Reading a nanobody's interface with a Neisseria DUF4265 protein

The surface this nanobody covers is a patch of strands and neighbouring loops, edged by a helix, on a DUF4265 domain-containing protein from Neisseria. It mixes hydrophobic side chains with polar and charged ones.

The target sequence, possibly one domain of the protein: MKSKLTVVYYDLESNIAEEILSGNIMPDGNFLIQEIPLFAPNLALNDIVAIEREDKMLFFDHLIKASGNTTINIVVLDHFPKDLLAAIEEHSGKIRKNGENYLSVNFPPKKYNSDLKGILNRYEEANILSYREACLGFS

The starting nanobody: QVQLVESGGGLVQVGGSLRLSCVVSGSFFSYVTAGWYRQAPGKRREMVADITTSGSTTYAGSVKGRFTISRDNAKKTSYLQMNNVKPEDTGVYYCRLKIFSSYWGQGTQVTVSS

Backbone model:
Amino acid sequence: MKSKLTVVYYDLESNIAEEILSGNIMPDGNFLIQEIPLFAPNLALNDIVAIEREDKMLFFDHLIKASGNTTINIVVLDHFPKDLLAAIEEHSGKIRKNGENYLSVNFPPKKYNSDLKGILNRYEEANILSYREACLGFS
Amino acid sequence: QVQLVESGGGLVQVGGSLRLSCVVSGSFFSYVTAGWYRQAPGKRREMVADITTSGSTTYAGSVKGRFTISRDNAKKTSYLQMNNVKPEDTGVYYCRLKIFSSYWGQGTQVTVSS
């Protein structure tokens, strides 16, 4: 059954924030996340999570089964590098944008590797982007 | 390239005042935490003040009540107002932007003389 999950988290400035993620309620009552998380840390596309129900809303409670996907958050400080898009695509990455400067990227298991980390680190050292490993999957 | 340019440093008498400025060359400024750090000779770089995107401030205990951090998002500038300066305030002052990691300016020297 298609539904919405509310995830409560602390943002980078330690404020309480909420993110709503699309997905499905499974037969066992757990929730399958079917949208790339933008901001909430430690979650990835296709994670299976336990939920708490309140007033017809579903709230994230805890992880049941990790999908093995990786979530990388990227803020572009200047112009978006042309070869970064190609590298993301070559590693089977899927991008969810928020505004002009923010990307959340999903990588399937084993696709987020040292070659891609090297590319991201070089751009971060050059003050072109800032990134974090919001959720590390299976290597 | 994104640049962080500090200005306003120099020589100041004990008990005097200085205002430091940091101008940022990127449209992202209003979305990030800005701050000031300092490094005295032979010491580690230390936090002086931070200001969040919503304007909330945090200060090192040694400067609380004497220094004020502020920001002007339209001018992409953060400010450090230094009042009642002491000899121990001498050092290089660095502008810092915090996203997922820290980004630093080149620094501006502040020297407090008696």

All structures and binding outcomes here are computed, reflecting a model's judgement of the interface rather than any measurement. Numbering runs sequentially along each chain, not by an antibody scheme. Each trial edits the reference, meaning the best design so far.

Q: Trial 1 makes F100W and Y103T in the binder's CDR3. Phe100 lies against the target's Leu12, Asn73, Ile74, Val75, Ser130, Tyr131 and Arg132. Tyr103 rests on target Leu77, Asn127 and Ser130, hydrogen-bonding to Ser130 and the Leu129 backbone. What follows?

A: The variant is predicted to bind far worse, and no reliable pose emerges. Tryptophan is bulkier and threonine has less reach, so either could spoil the fit.

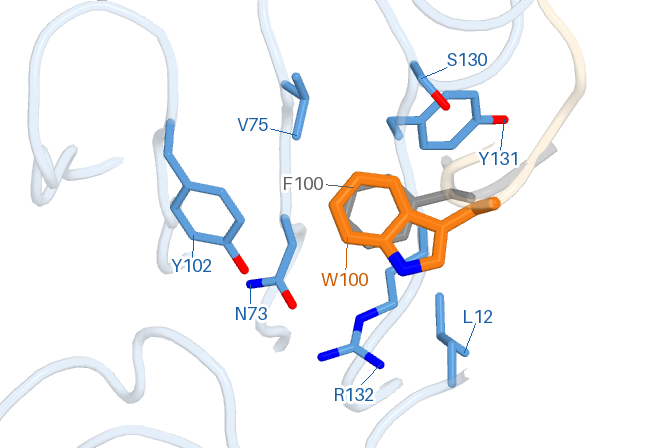
F100W near target Leu12, Val75 and Tyr131, with the old side chain gray, the new one orange and target residues blue. In every panel, a dashed line is a polar contact in that particular model; the discussion ignores those that don't recur across predictions.

Q: Trial 2 pairs T52Y in CDR2, where threonine leans on target Glu13, with F100T at the phenylalanine beside target Val75 and Tyr131. How does it fare?

A: Predicted binding is much worse, and the model cannot place the binder with confidence. Threonine probably leaves much of the ring's space empty, though the bulky new tyrosine may also matter.

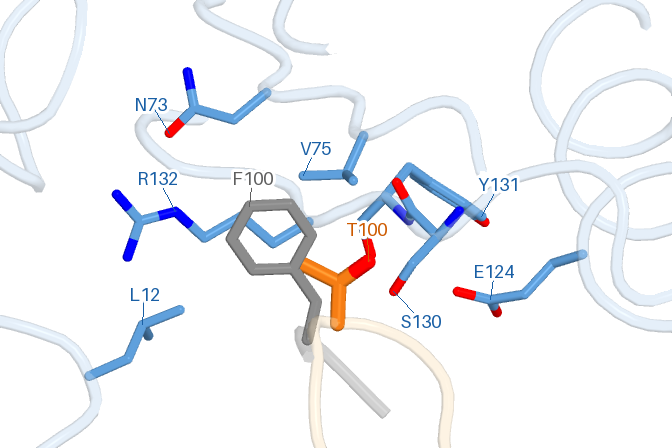
F100T, laid onto the earlier design's pose, near target Leu12, Val75 and Tyr131.

Q: Trial 3 combines F28M in CDR1 with F100L. The old rings contact target Leu77 and the patch around target Val75, respectively. What happens with nonaromatic hydrophobes?

A: They are predicted to bind far worse, with no trustworthy pose. Hydrophobicity alone seems insufficient at one or both sites.

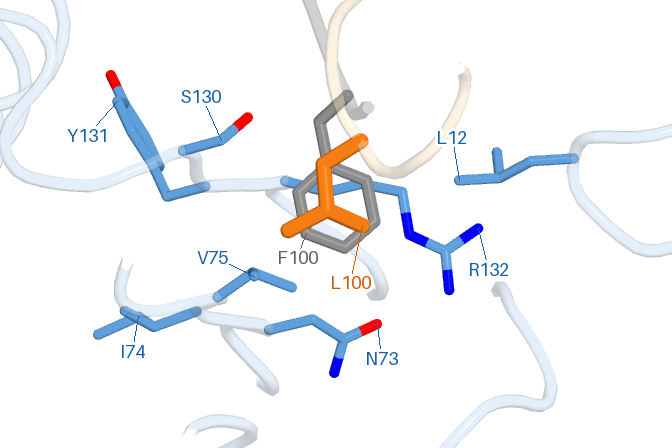
F100L beside target Leu12, Ile74, Val75 and Tyr131.

Q: Trial 4 brings F28P and T53V. Binder Phe28 touches target Leu77, while Thr53 in CDR2 hydrogen-bonds to target Glu13 through side chain and backbone. What is the effect?

A: This design is predicted to bind much worse, and its placement is uncertain. Valine lacks the hydroxyl that suits a carboxylate, and proline restricts the backbone; either could be responsible.

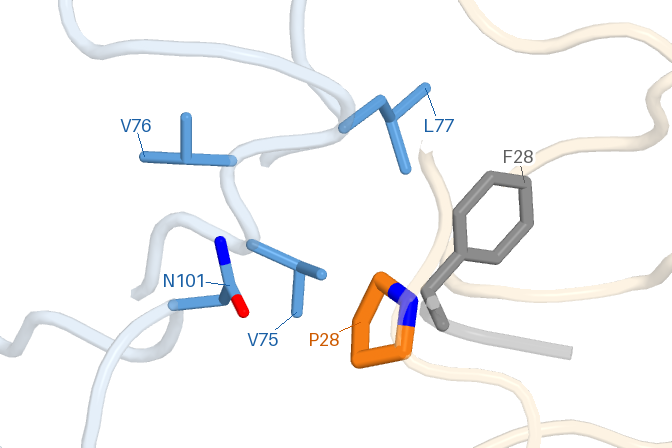
F28P near target Val75, Leu77 and Asn101.

Q: Trial 5 makes F100A and Y103V, replacing the rings that meet the target's Val75 and Leu77, respectively, and share its Ser130. What does the model say?

A: It predicts far worse binding and settles on no convincing pose. Shrinking both side chains presumably removes much of CDR3's contact surface.

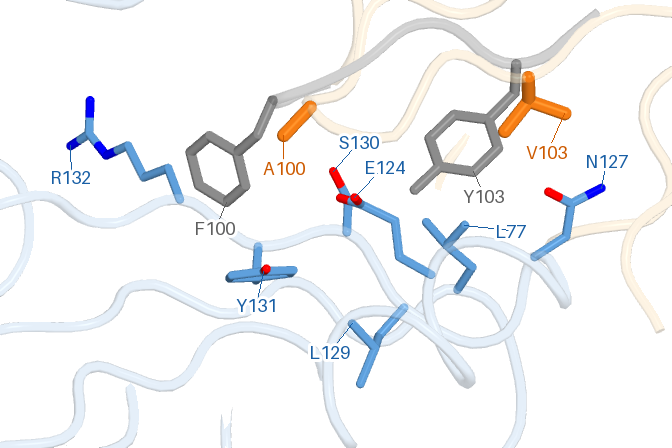
F100A and Y103V, laid onto the earlier design's pose, near target Leu77, Ser130 and Tyr131.

Q: Trial 6 tries F28W and S54Q. Binder Phe28 sits against target Leu77, and Ser54 in CDR2 has no lasting target contact. What comes of it?

A: The pair is predicted to bind better and becomes the reference. Trp28 keeps the Leu77 contact, hydrogen-bonds to that residue's backbone and reaches target Asn101. Binder Tyr31 now engages target Tyr102 and the Asn98 backbone, while binder Ile99 leaves Leu77. Since Gln54 finds no steady partner, the likelier contributor is tryptophan, whose ring NH can donate a hydrogen bond.

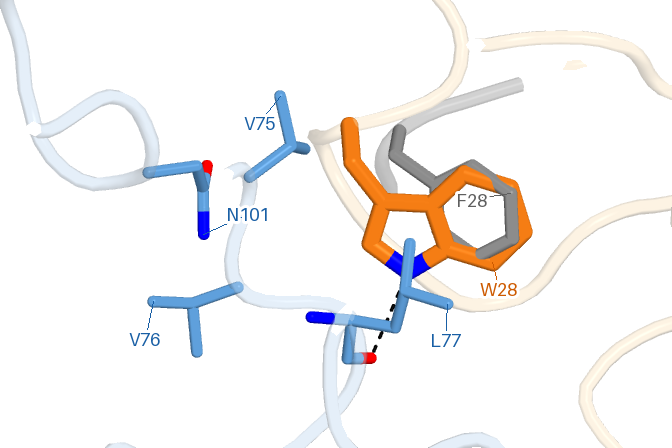
F28W beside target Val76, Leu77 and Asn101.

Q: Trial 7 joins Y31Q in CDR1 to F100L. Tyrosine contacts target Asn98 and Tyr102, and phenylalanine covers the patch around target Val75. Where does this lead?

A: To a design predicted to bind far worse, without a dependable pose. Leucine at 100 has now accompanied a large loss with different partner edits, which casts suspicion on it without clearing glutamine.

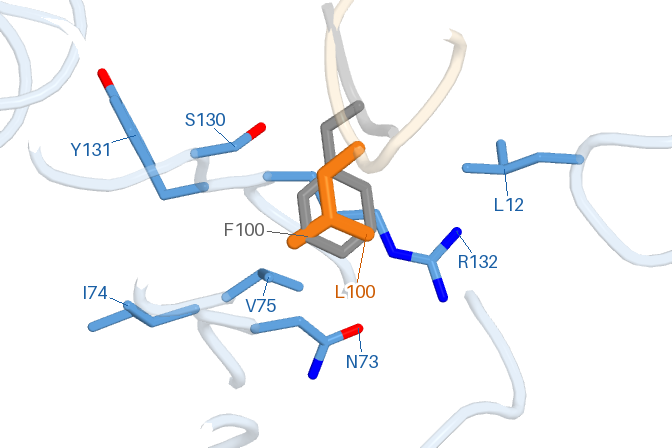
F100L near target Leu12, Asn73, Val75 and Tyr131.

Q: Trial 8 makes W28F and Y103T. Both old residues touch target Leu77, with tryptophan bonding to its backbone and tyrosine to target Leu129 and Ser130. How does this compare?

A: It is predicted to bind worse. Phe28 still meets Leu77 but cannot make the hydrogen bond, and Thr103 only grazes Leu77 and target Asn127. Binder Tyr31 also loses its hold on target Asn98 and Tyr102. Both edits plausibly contribute.

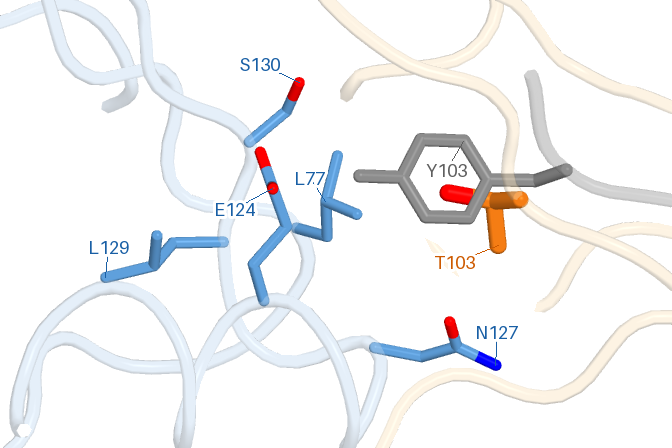
Y103T near target Leu77, Asn127 and Ser130.

Q: Trial 9 introduces V32A in CDR1 and T52K in CDR2. Valine just brushes target Glu13, and threonine rests against it. What results?

A: Predicted binding is better, so both edits carry forward. Ala32 remains marginal, while Lys52 lies along Glu13 and hydrogen-bonds to its backbone and to target Asn15. A long, positive side chain plausibly suits this acidic spot. The gain comes even though CDR3 loses hydrogen bonds to target Glu124 and Leu129, and binder Phe100 loses its backbone bond to target Ser130.

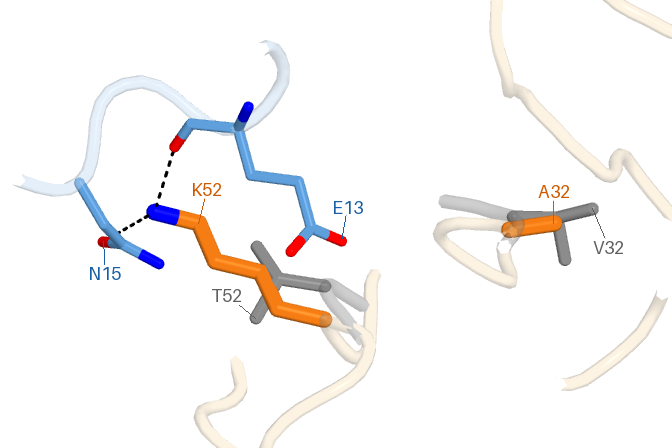
T52K and V32A with target Glu13 and Asn15.

Q: Trial 10 applies I99V and Y103A in CDR3. Isoleucine contacts target Val75 and Ser130, while tyrosine spans target Leu77, Asn127 and Ser130. What changes?

A: The variant is predicted to bind worse. Val99 retains only Val75, and Ala103 scarcely reaches Asn127. Binder residues 100 and 101 recover hydrogen bonds, but these apparently cannot make up for the lost packing.

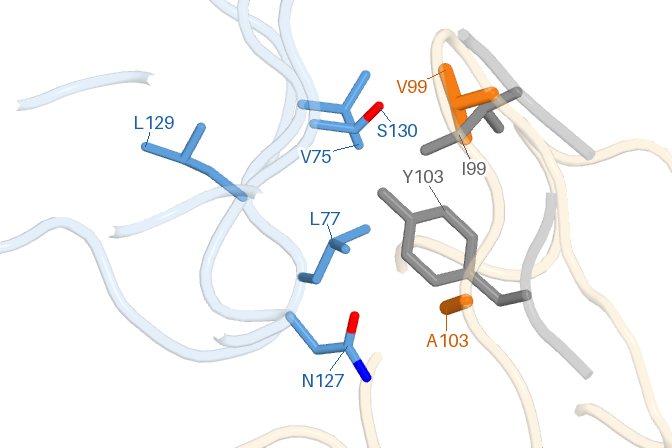
I99V and Y103A near target Val75, Leu77 and Ser130.

Q: Trial 11 puts F100N and Y103E where aromatic rings cover target Val75 and Leu77. What do these polar residues do?

A: The design is predicted to bind far worse, and no pose is credible. Both probably make poor partners for hydrophobic surface, and glutamate might also be repelled by target Glu124.

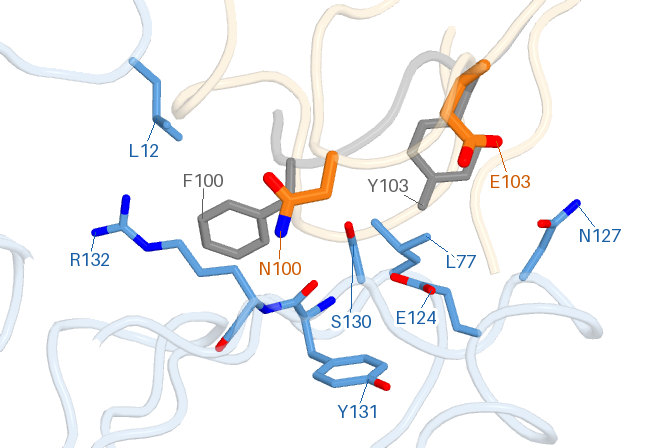
F100N and Y103E, laid onto the earlier design's pose, near target Leu77, Glu124 and Tyr131.

Q: Trial 12 tests S27A in CDR1 with Y103K. In the reference, serine hydrogen-bonds to target Asn101, and tyrosine contacts target Leu77, Asn127 and Ser130. What is the verdict?

A: Worse binding is predicted. Ala27 has no stable contact. Lys103 bonds to Asn127 and the backbone of target Glu124 but gives up Leu77 and Ser130. The new bonds seem not to repay the combined loss of ring and serine hydroxyl.

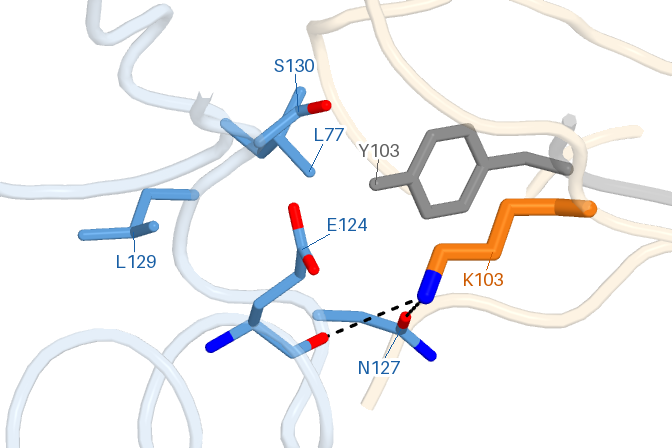
Y103K near target Leu77, Glu124 and Asn127.

Q: Trial 13 makes Y31R and S56T. Binder Tyr31 bonds to the target's Asn98 backbone and lies against its Asn101 and Tyr102; Ser56 in CDR2 has no persistent contact. How does it turn out?

A: This design is predicted to bind better and takes over as the reference. Arg31 preserves those contacts and adds hydrogen bonds to the Asn98 and Asn101 side chains, while binder Gln54 now bonds to target Asn15. Thr56 remains unengaged, so the gain probably comes from arginine, whose donor-rich tip suits asparagine's carbonyl oxygen.

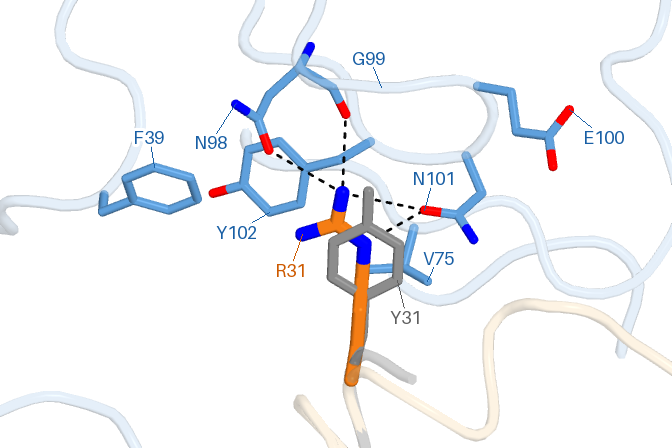
Y31R beside target Asn98, Asn101 and Tyr102.

Q: Trial 14 combines F100W, at the phenylalanine facing target Val75 and Tyr131, with Y103N, at the tyrosine bonded to target Ser130. What do we get?

A: A design predicted to bind much worse. Trp100 keeps phenylalanine's partners and adds target Tyr102 and a backbone bond to Ser130. Asn103 touches target Leu77 and bonds to target Asn127 but loses Ser130. In CDR1, Trp28 stops packing against Leu77 and Arg31 loses its bond to the target's Asn98 backbone. The larger ring may displace the binder, though the edits cannot be separated.

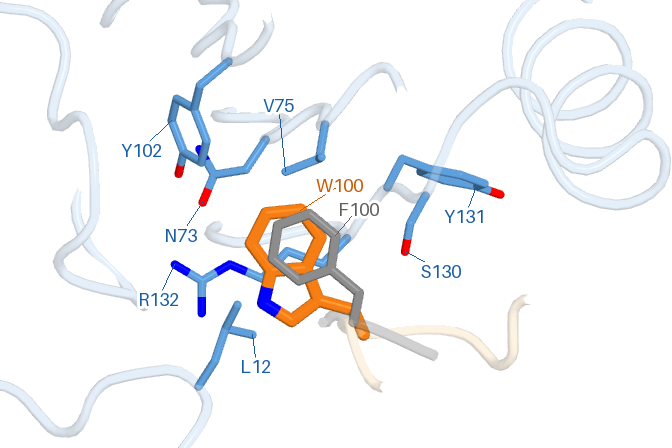
F100W among target Val75, Tyr102, Ser130 and Tyr131.

Q: Trial 15 makes W28F and R31Y, where tryptophan bonds to the target's Leu77 backbone and arginine to its Asn98 and Asn101. What do the original CDR1 residues do in this setting?

A: They are predicted to bind far worse. Phe28 merely rests on Leu77 and Tyr31 on Asn101, with their hydrogen bonds gone, and binder Gln54 releases target Asn15. This supports a joint role for Trp28 and Arg31.

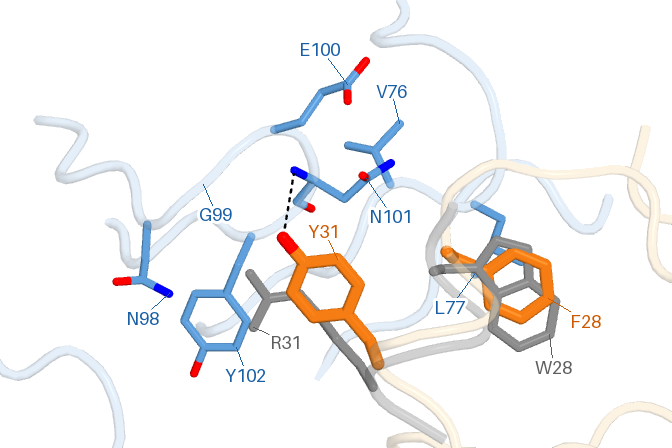
R31Y and W28F near target Leu77, Asn98 and Asn101.

Q: Trial 16 swaps ring types with F100Y and Y103F. Phenylalanine's partners include target Ile74 and Val75, and tyrosine hydrogen-bonds to target Ser130. What does moving a hydroxyl do?

A: Predicted binding becomes much worse. Tyr100 gains a backbone bond to Ser130 but loses Ile74 and Val75, while Phe103 keeps its packing without the hydrogen bond. A hydroxyl may be unwelcome at 100, useful at 103, or both.

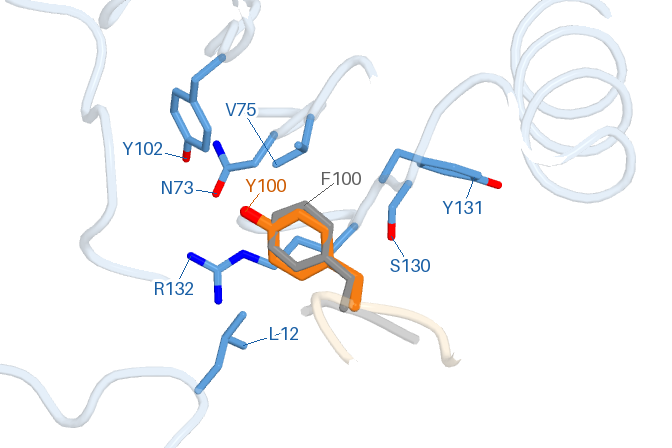
F100Y near target Leu12, Val75 and Tyr131.

Q: Trial 17 pairs I99V with F100R, at neighbours that both contact target Val75 and Ser130. What is the outcome?

A: It is predicted to bind far worse, with no assured pose. I99V also appeared in the milder loss of trial 10, so suspicion falls on arginine, which would bring positive charge to a partly hydrophobic site beside target Arg132.

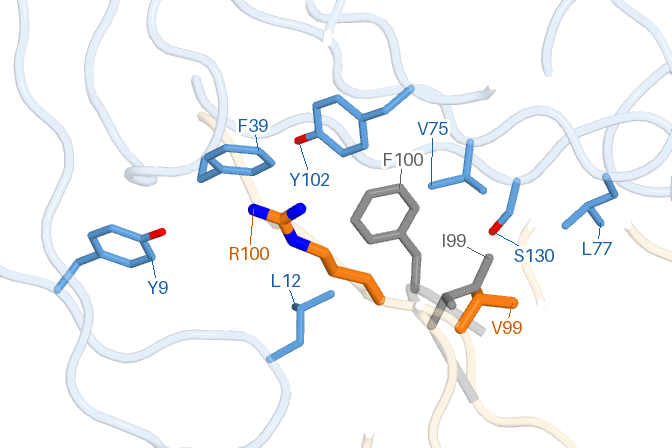
F100R and I99V, laid onto the earlier design's pose, near target Leu12, Val75 and Tyr102.

The best design overall comes from trial 13 and carries F28W, Y31R, V32A, T52K, S54Q and S56T. It has a confidently modelled interface and is predicted to bind far better than the start.

Its sequence: QVQLVESGGGLVQVGGSLRLSCVVSGSWFSRATAGWYRQAPGKRREMVADIKTQGTTTYAGSVKGRFTISRDNAKKTSYLQMNNVKPEDTGVYYCRLKIFSSYWGQGTQVTVSS

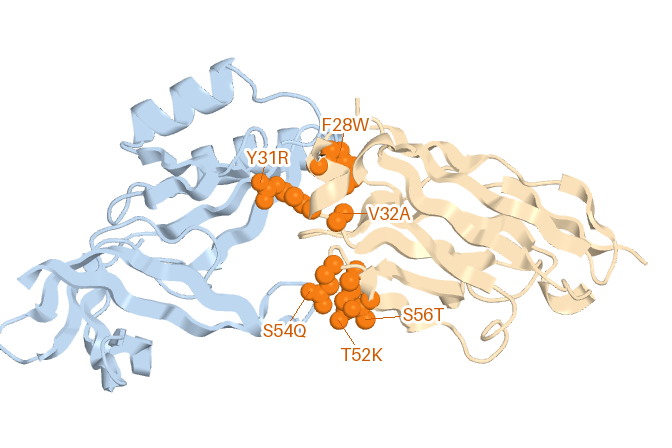
The final complex, with the target pale blue, the binder pale orange and side chains that differ from the start as orange spheres.

What does this target want from a binder? In CDR3, the predictions favor phenylalanine at 100 against the target's Leu12, Val75 and Tyr131, isoleucine at 99 beside it, and tyrosine at 103 to cover target Leu77 and bond to Ser130. In CDR1, they favor large hydrogen-bond donors: tryptophan at 28 for the target's Leu77 backbone and arginine at 31 for its Asn98 and Asn101, supported by serine at 27. Around target Glu13, they favor lysine at 52 with threonines retained at 33 and 53. Evidence for binder Ala32, Gln54 and Thr56 is weaker.

Edits always came in pairs, so each preference is an inference. Still, the predictions argue against trading the ring at 103 for a small or charged side chain, against removing CDR1's donors, and above all against replacing Phe100, since every design that does so, even with another aromatic, is predicted to bind far worse.